Substitutions in a minibinder against an Acidimicrobiia DUF4157 domain-containing protein

Target sequence: MTGLAGGGEGRSGRGGGRGRRRRWQPMWVERADDHVIWVGGPVPPGAAGWTLGSLVIVRRRFASHQLLLAHEAEHVRQWREKGVVGFLAWYLAGYLRGRLLGYNHGAAYRRIPAEIQADWRSRRATGMGATGSPCSG

Starting binder, 84 residues: MESSREKIWRLIDALENMSEKLEEAEDGSPEERRAVFTEGLAGVIKIIEDFSEKDVAELASIITGDPEIIALFVEEFRKWKESR

Co-folded model of the target and the binder:
Amino acid sequence: MTGLAGGGEGRSGRGGGRGRRRRWQPMWVERADDHVIWVGGPVPPGAAGWTLGSLVIVRRRFASHQLLLAHEAEHVRQWREKGVVGFLAWYLAGYLRGRLLGYNHGAAYRRIPAEIQADWRSRRATGMGATGSPCSG
Amino acid sequence: MESSREKIWRLIDALENMSEKLEEAEDGSPEERRAVFTEGLAGVIKIIEDFSEKDVAELASIITGDPEIIALFVEEFRKWKESR
């Protein structure tokens, strides 16, 4: 939603509209059709965001990062499609398979079928090509 | 005798199969979905019951390089086996 009050017109002559006041907050929640985004919530070191069922958690600096948000939203759909147990089984199997094939942590992670699918679906949904960065899951 | 790697591959295949069957049953009756879940979980548990502590340590070492965490996995597995 729009926010803005206090910043003042800064003063006033420039205060036009805008700023979203909740964007200066340390954390907040945004709602989407089928999930909730907790901006500024806890994220594992090295990751930009992650998804637990229908809850997406992202670092504040990625709050407007459309490809990342779309990537995490695809994980929401994967959780829904497979259920909690089904998704976790699929995700773990993919990681273990990569590790047993000899890939290190980063390479095995990038080869997880759930991550590849989320990356491909998010790029299609946002219209971004192969230049999008891999996201942590 | 089946190696740790062979047991872990069987675990991977069982996990993938369970996920696939659950997805296939998404539109099924509640009874069908429950049966698929129960059968899949039982299959995974049966494989894990066949793991030794060495197999669990190998599995944990694939996930993490931290020896304290590997030892924790092995300790929790031992407790679980003893409680059965």

The site was a largely helical stretch of the target, from R80 to L101. Binder helix 1 lay along it, helix 2 met target V85, and helix 3 reached target L96, R99 and L100. All structures and binding effects here came from prediction, not laboratory measurement. Each round changed the baseline, meaning the best binder so far.

In round 1, the L22G/R78K variant had improved predicted binding and became the baseline. Binder L22, in helix 1, had only grazed target K82 and G86, and glycine stayed at the margin. Binder E26 gained contact with target K82, while binder S19 lost its hydrogen bond to the target G86 backbone. Position 78, in helix 4, made no lasting contact, so removing bulk at 22 seemed the likelier cause, though it was not isolated.

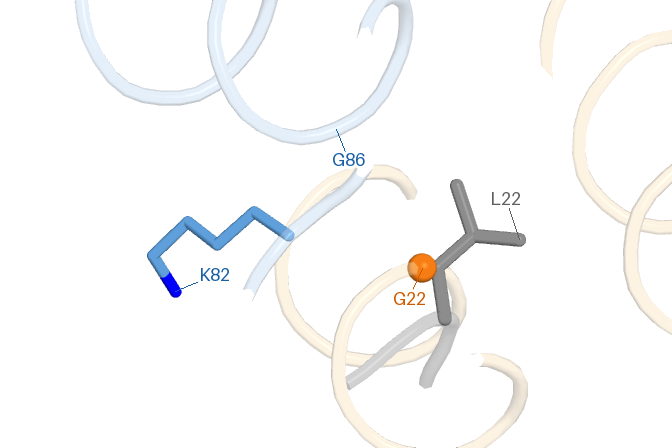
L22G beside target K82 and G86, with the old side chain gray, the new one orange and target residues blue. In every panel, a dashed line is a polar contact in that particular model; the text goes by what most predictions agree on, which may be fewer bonds.

For round 2, the model suggested that E26L/I62R greatly hindered recognition, and the pair was dropped. Binder loop residue E26 had touched target K82 and G83. I62, in helix 3, had rested against target R99 and L100, where an arginine might be repelled by R99. The variant could not be placed reliably, so the cause remained uncertain.

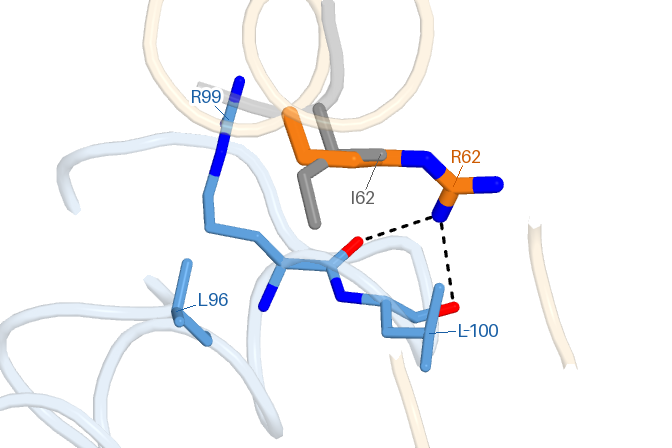
I62R with target L96, R99 and L100.

When round 3 applied M18R, predicted binding went down, and methionine stayed. This helix 1 residue had lain against target A89, a nonpolar spot probably ill-suited to a charge, but the model found no dependable arrangement in which to check that.

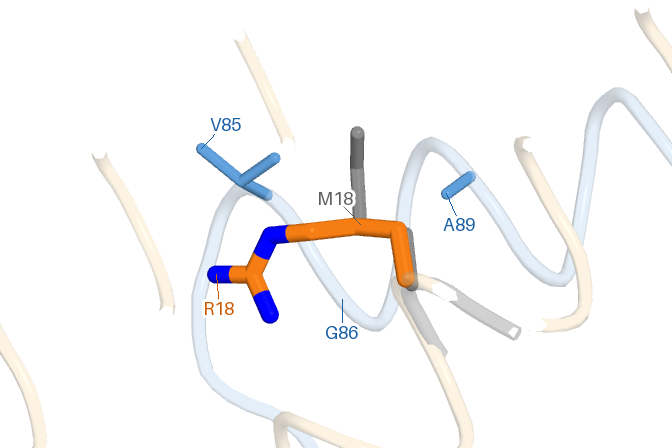
M18R with target V85, G86 and A89.

Round 4 classed F37Q as strongly affinity-enhancing in the prediction, and it was kept. Both side chains met target V85 from helix 2. With glutamine, binder R33 gained hydrogen bonds to the backbone of target R80 and E81, and binder E26 shifted from target K82 to E81. Losing the bulky ring may have let this end settle closer.

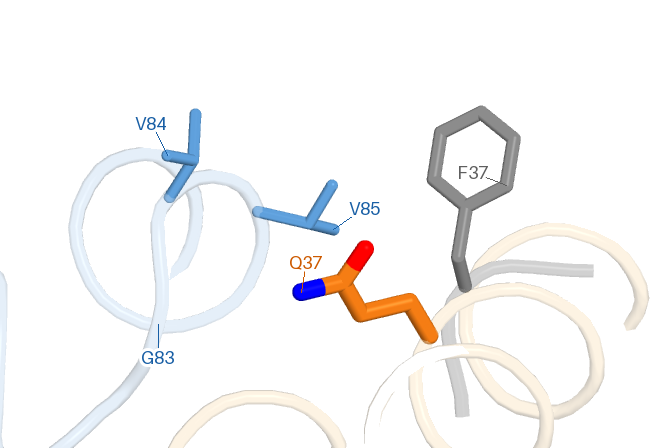
F37Q with target G83, V84 and V85.

When S19K/E23Q was modeled in round 5, the complex was greatly destabilized, so the baseline stood. In helix 1, K19 still touched target W90 but lost serine's hydrogen bond to target K82, and Q23 gave up a salt bridge to that same lysine. The binder R33 hydrogen bonds vanished too. Putting a lysine near K82 was a plausible culprit, though untested alone.

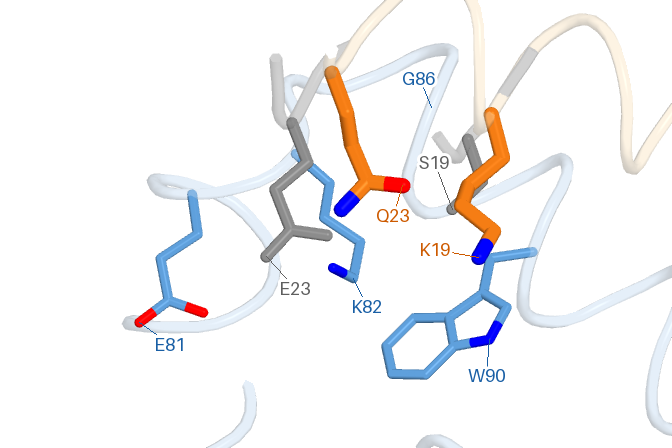
S19K/E23Q with target E81, K82, G86 and W90.

In round 6, the model's output for E23A/E26R was improved binding, and both were carried forward. Binder E23 had paired with target K82 but also sat near the negative target E81, and alanine hardly reached either. R26 kept contact with target E81 without glutamate's salt bridge to target R80. The binder I63 backbone gained a hydrogen bond to target R99. Relief of charge repulsion may have outweighed the lost ion pairs.

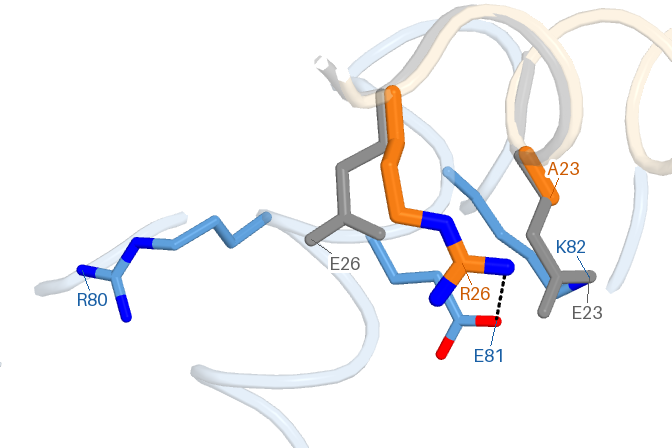
E23A/E26R with target R80, E81 and K82.

The W9L/L15I variant of round 7 had severely impaired predicted binding and was discarded. In helix 1, W9 had spanned target R97, L100 and L101, whereas leucine reached only L100. I15 kept target A89 and A93 but lost L92, and binder M18 left target V85 and A89. Thinner nonpolar coverage probably outweighed new contacts, including a salt bridge from binder D13 to target R97.

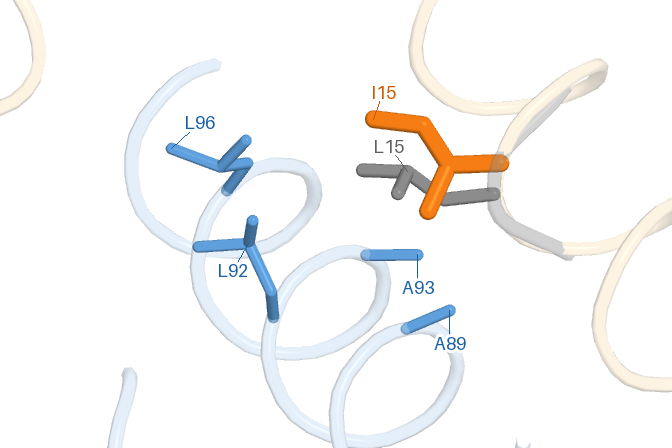
L15I with target A89, L92, A93 and L96.

In round 8, the model suggested that A23D/L41I hindered recognition, and neither was kept. Aspartate put a negative charge back beside target E81, and the binder I63 hydrogen bond disappeared. Position 41, in helix 2, met target V85 either way, making repulsion at 23 the more likely explanation.

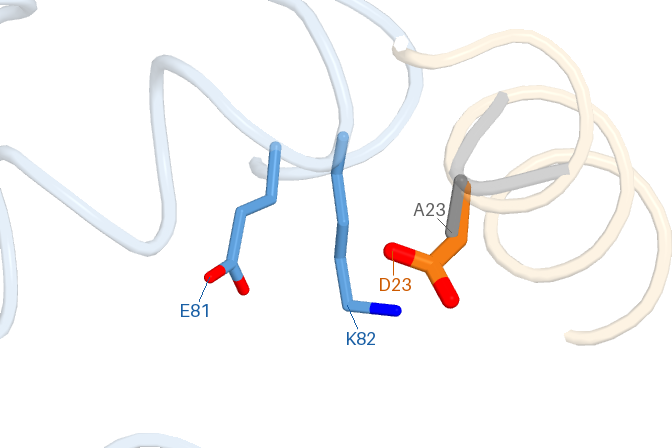
A23D with target E81 and K82.

With D13N/I63D applied in round 9, expected binding fell sharply, and the baseline stayed. Binder D13, in helix 1, had merely brushed target R97, and asparagine made no stable contact. I63 had nestled against target Y95 and L96; aspartate lost both, along with the hydrogen bond to target R99. Binder L59 also left target L96. A charge on this hydrophobic patch was probably the larger problem.

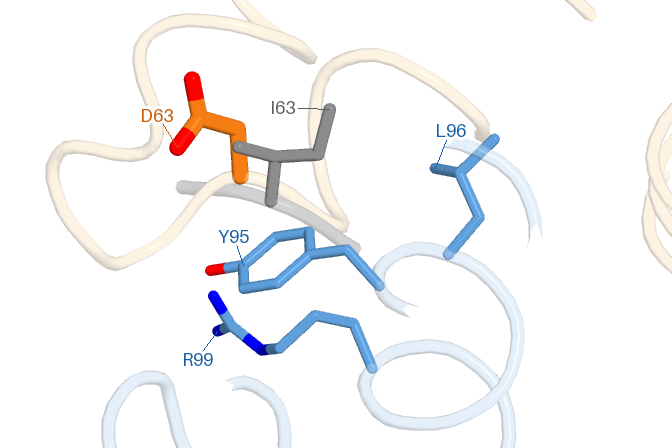
I63D with target Y95, L96 and R99.

Round 10 classed L41T as affinity-neutral in the model, and it was not adopted. The shorter, more polar threonine only skimmed target V85, which leucine had contacted properly, suggesting that this contact mattered little.

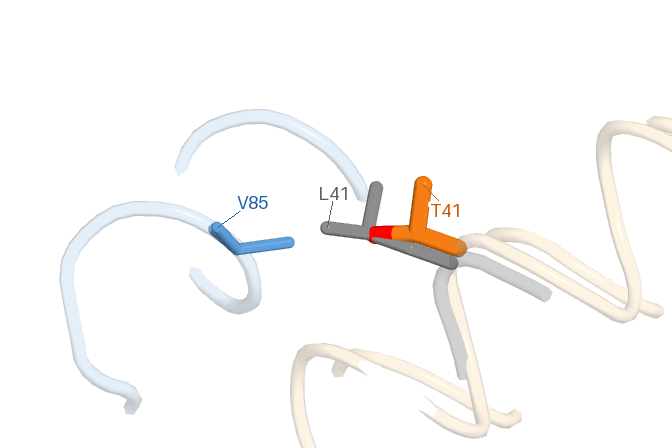
L41T with target V85.

When R5V was modeled in round 11, the complex was essentially unaffected, and arginine stayed. Near the start of helix 1, R5 had leaned on target L100 and hydrogen-bonded to its backbone. Valine did neither, so these edge contacts appeared dispensable.

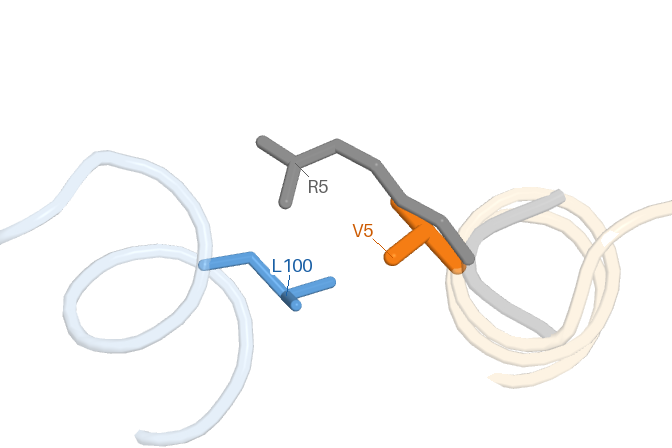
R5V with target L100.

For round 12, the model's output for G22V was impaired binding, and glycine was retained. Valine pressed against target K82, and binder S19 regained target G86. However, binder M18 lost target A89, and hydrogen bonds from binder R33 to target E81 and from binder I63 to target R99 disappeared. As with the original leucine, bulk here may have shifted the binder unfavorably.

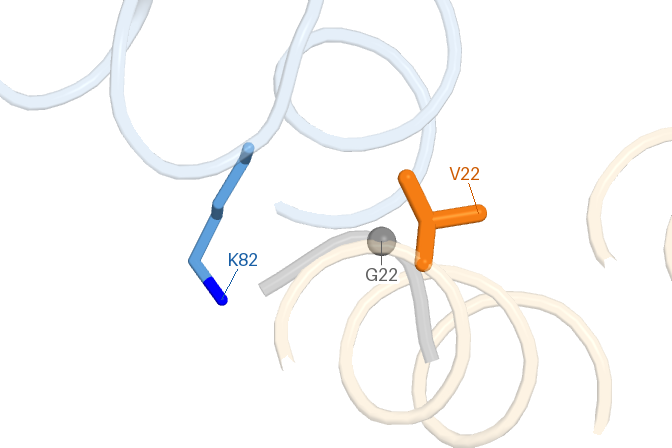
G22V with target K82.

Round 13's R26E/L59M variant had greatly impaired predicted binding and was set aside. Position 26 touched target E81 with either charge, but in helix 3, methionine scarcely reached target L96, which leucine had sat against. Binder M18, R33 and Q37 also lost contacts. A poorer fit at 59 was plausible, but this pair alone could not establish it.

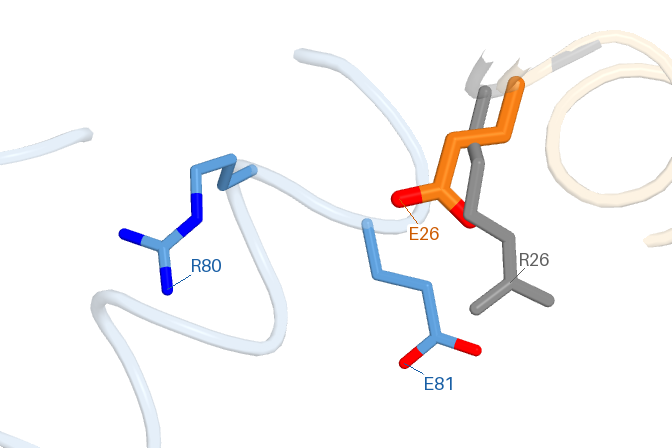
R26E with target R80 and E81.

In round 14, the model suggested that I8M/Q37N left recognition about the same, so the baseline held. Methionine in helix 1 kept the nonpolar contact with target L100, and asparagine still met target V85. Binder E16 lost target A93 and binder R33 lost its bond to target E81, at little apparent cost.

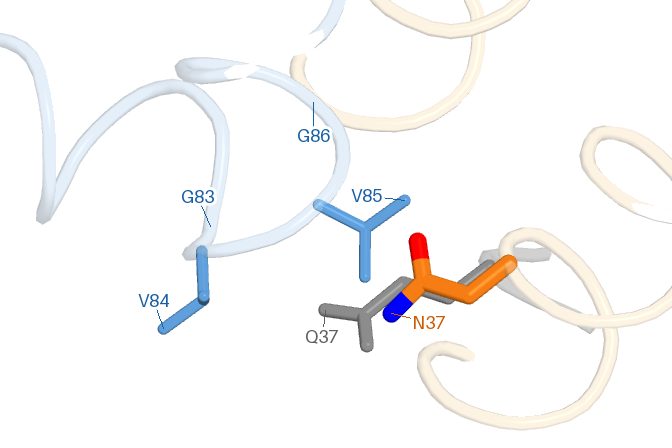
Q37N with target G83, V84, V85 and G86.

When round 15 applied E16L, predicted binding stayed flat, and glutamate remained. Leucine preserved this helix 1 position's contact with target A93 but not its salt bridge to target R97. That ion pair may have contributed little, or nonpolar contact may have compensated.

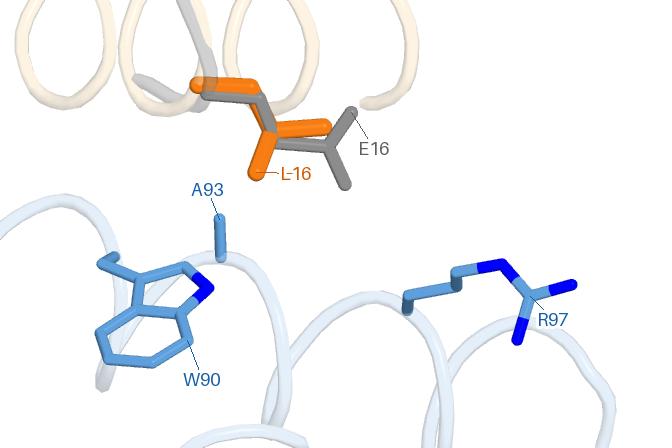
E16L with target W90, A93 and R97.

Round 16 classed Q37F/E76Q as strongly affinity-reducing in the prediction, and it was dropped. Position 76, in helix 4, made no lasting contact either way. Phenylalanine still met target V85, but binder L41 lost that residue, and binder R33 lost its bond to target E81. Together with round 4, this pointed to the ring being too bulky.

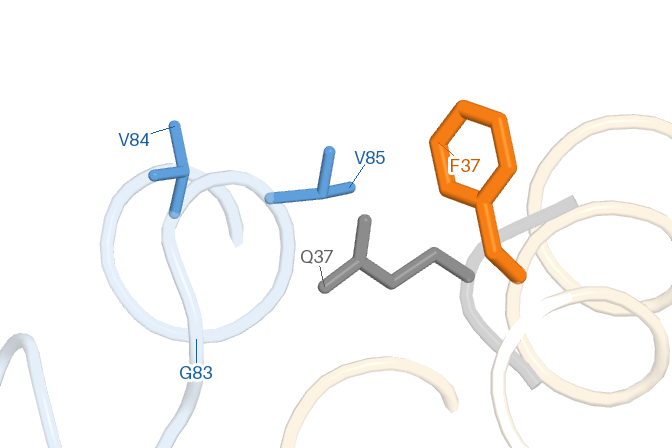
Q37F with target G83, V84 and V85.

When R26E was modeled alone in round 17, the complex was largely unaffected, and R26 stayed. Both side chains touched target E81. This indifference to charge implicated L59M in round 13's loss and suggested that E23A supplied round 6's gain.

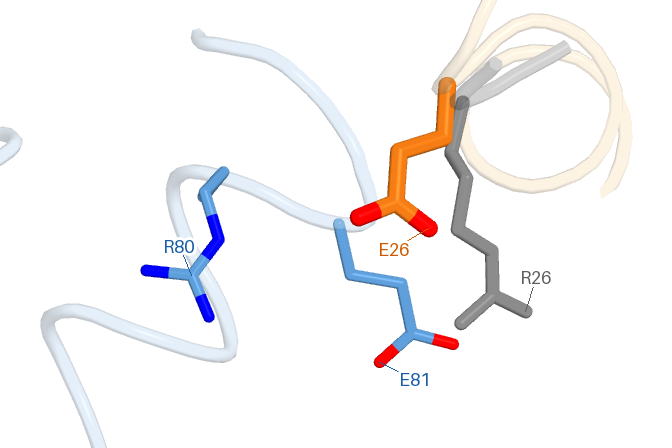
R26E with target R80 and E81.

In round 18, the model's output for I12V/Q37S was essentially unaltered binding, leaving the baseline in place. Valine in helix 1 kept target L96 and R97 and added A93, while serine still reached target V85. Binder D13 gained a salt bridge to target R97 as binder I63 lost its hydrogen bond. Smaller side chains seemed adequate at both positions.

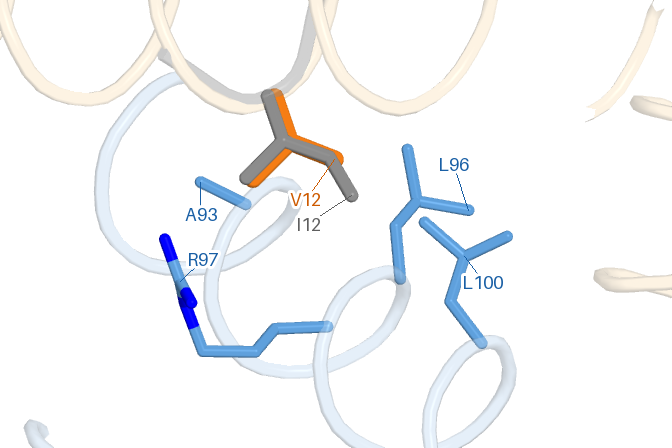
I12V with target A93, L96, R97 and L100.

The best design carried L22G/E23A/E26R/F37Q/R78K. Its interface was modeled with confidence, and its predicted binding was far better than that of the starting binder.

Final sequence: MESSREKIWRLIDALENMSEKGAEARDGSPEERRAVQTEGLAGVIKIIEDFSEKDVAELASIITGDPEIIALFVEEFKKWKESR

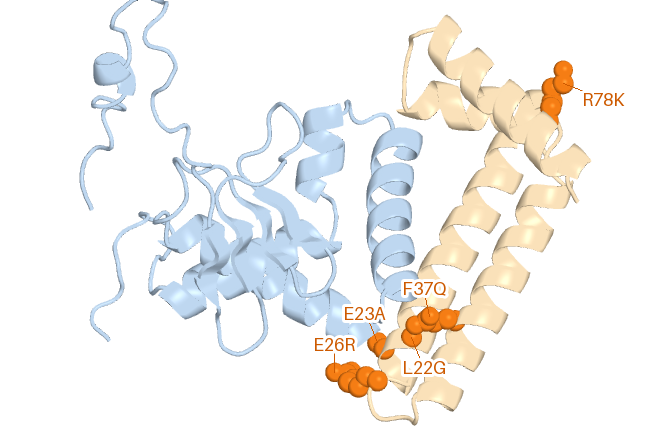
The final complex, with the target pale blue, the binder pale orange and side chains that differ from the start as orange spheres.

Overall, the predictions favored a nonpolar face along the target helix from A89 to L101. That meant binder W9 over target R97, L100 and L101, binder L15 and M18 around target A89, and binder L59, I62 and I63 against target Y95, L96, R99 and L100. Variants that reshaped or charged these residues fared worse, although most carried a second substitution.

Around target R80 to V85, the predictions favored less bulk: glycine at binder 22, alanine at 23, serine rather than lysine at 19, and glutamine at 37, with asparagine or serine also tolerated there. Binder R33 could then reach the target backbone. Binder positions 5, 8, 12, 16, 26 and 41 accepted some change. The main things to avoid were phenylalanine at 37, branched side chains at 22, an acid at 23 and charges on the nonpolar face.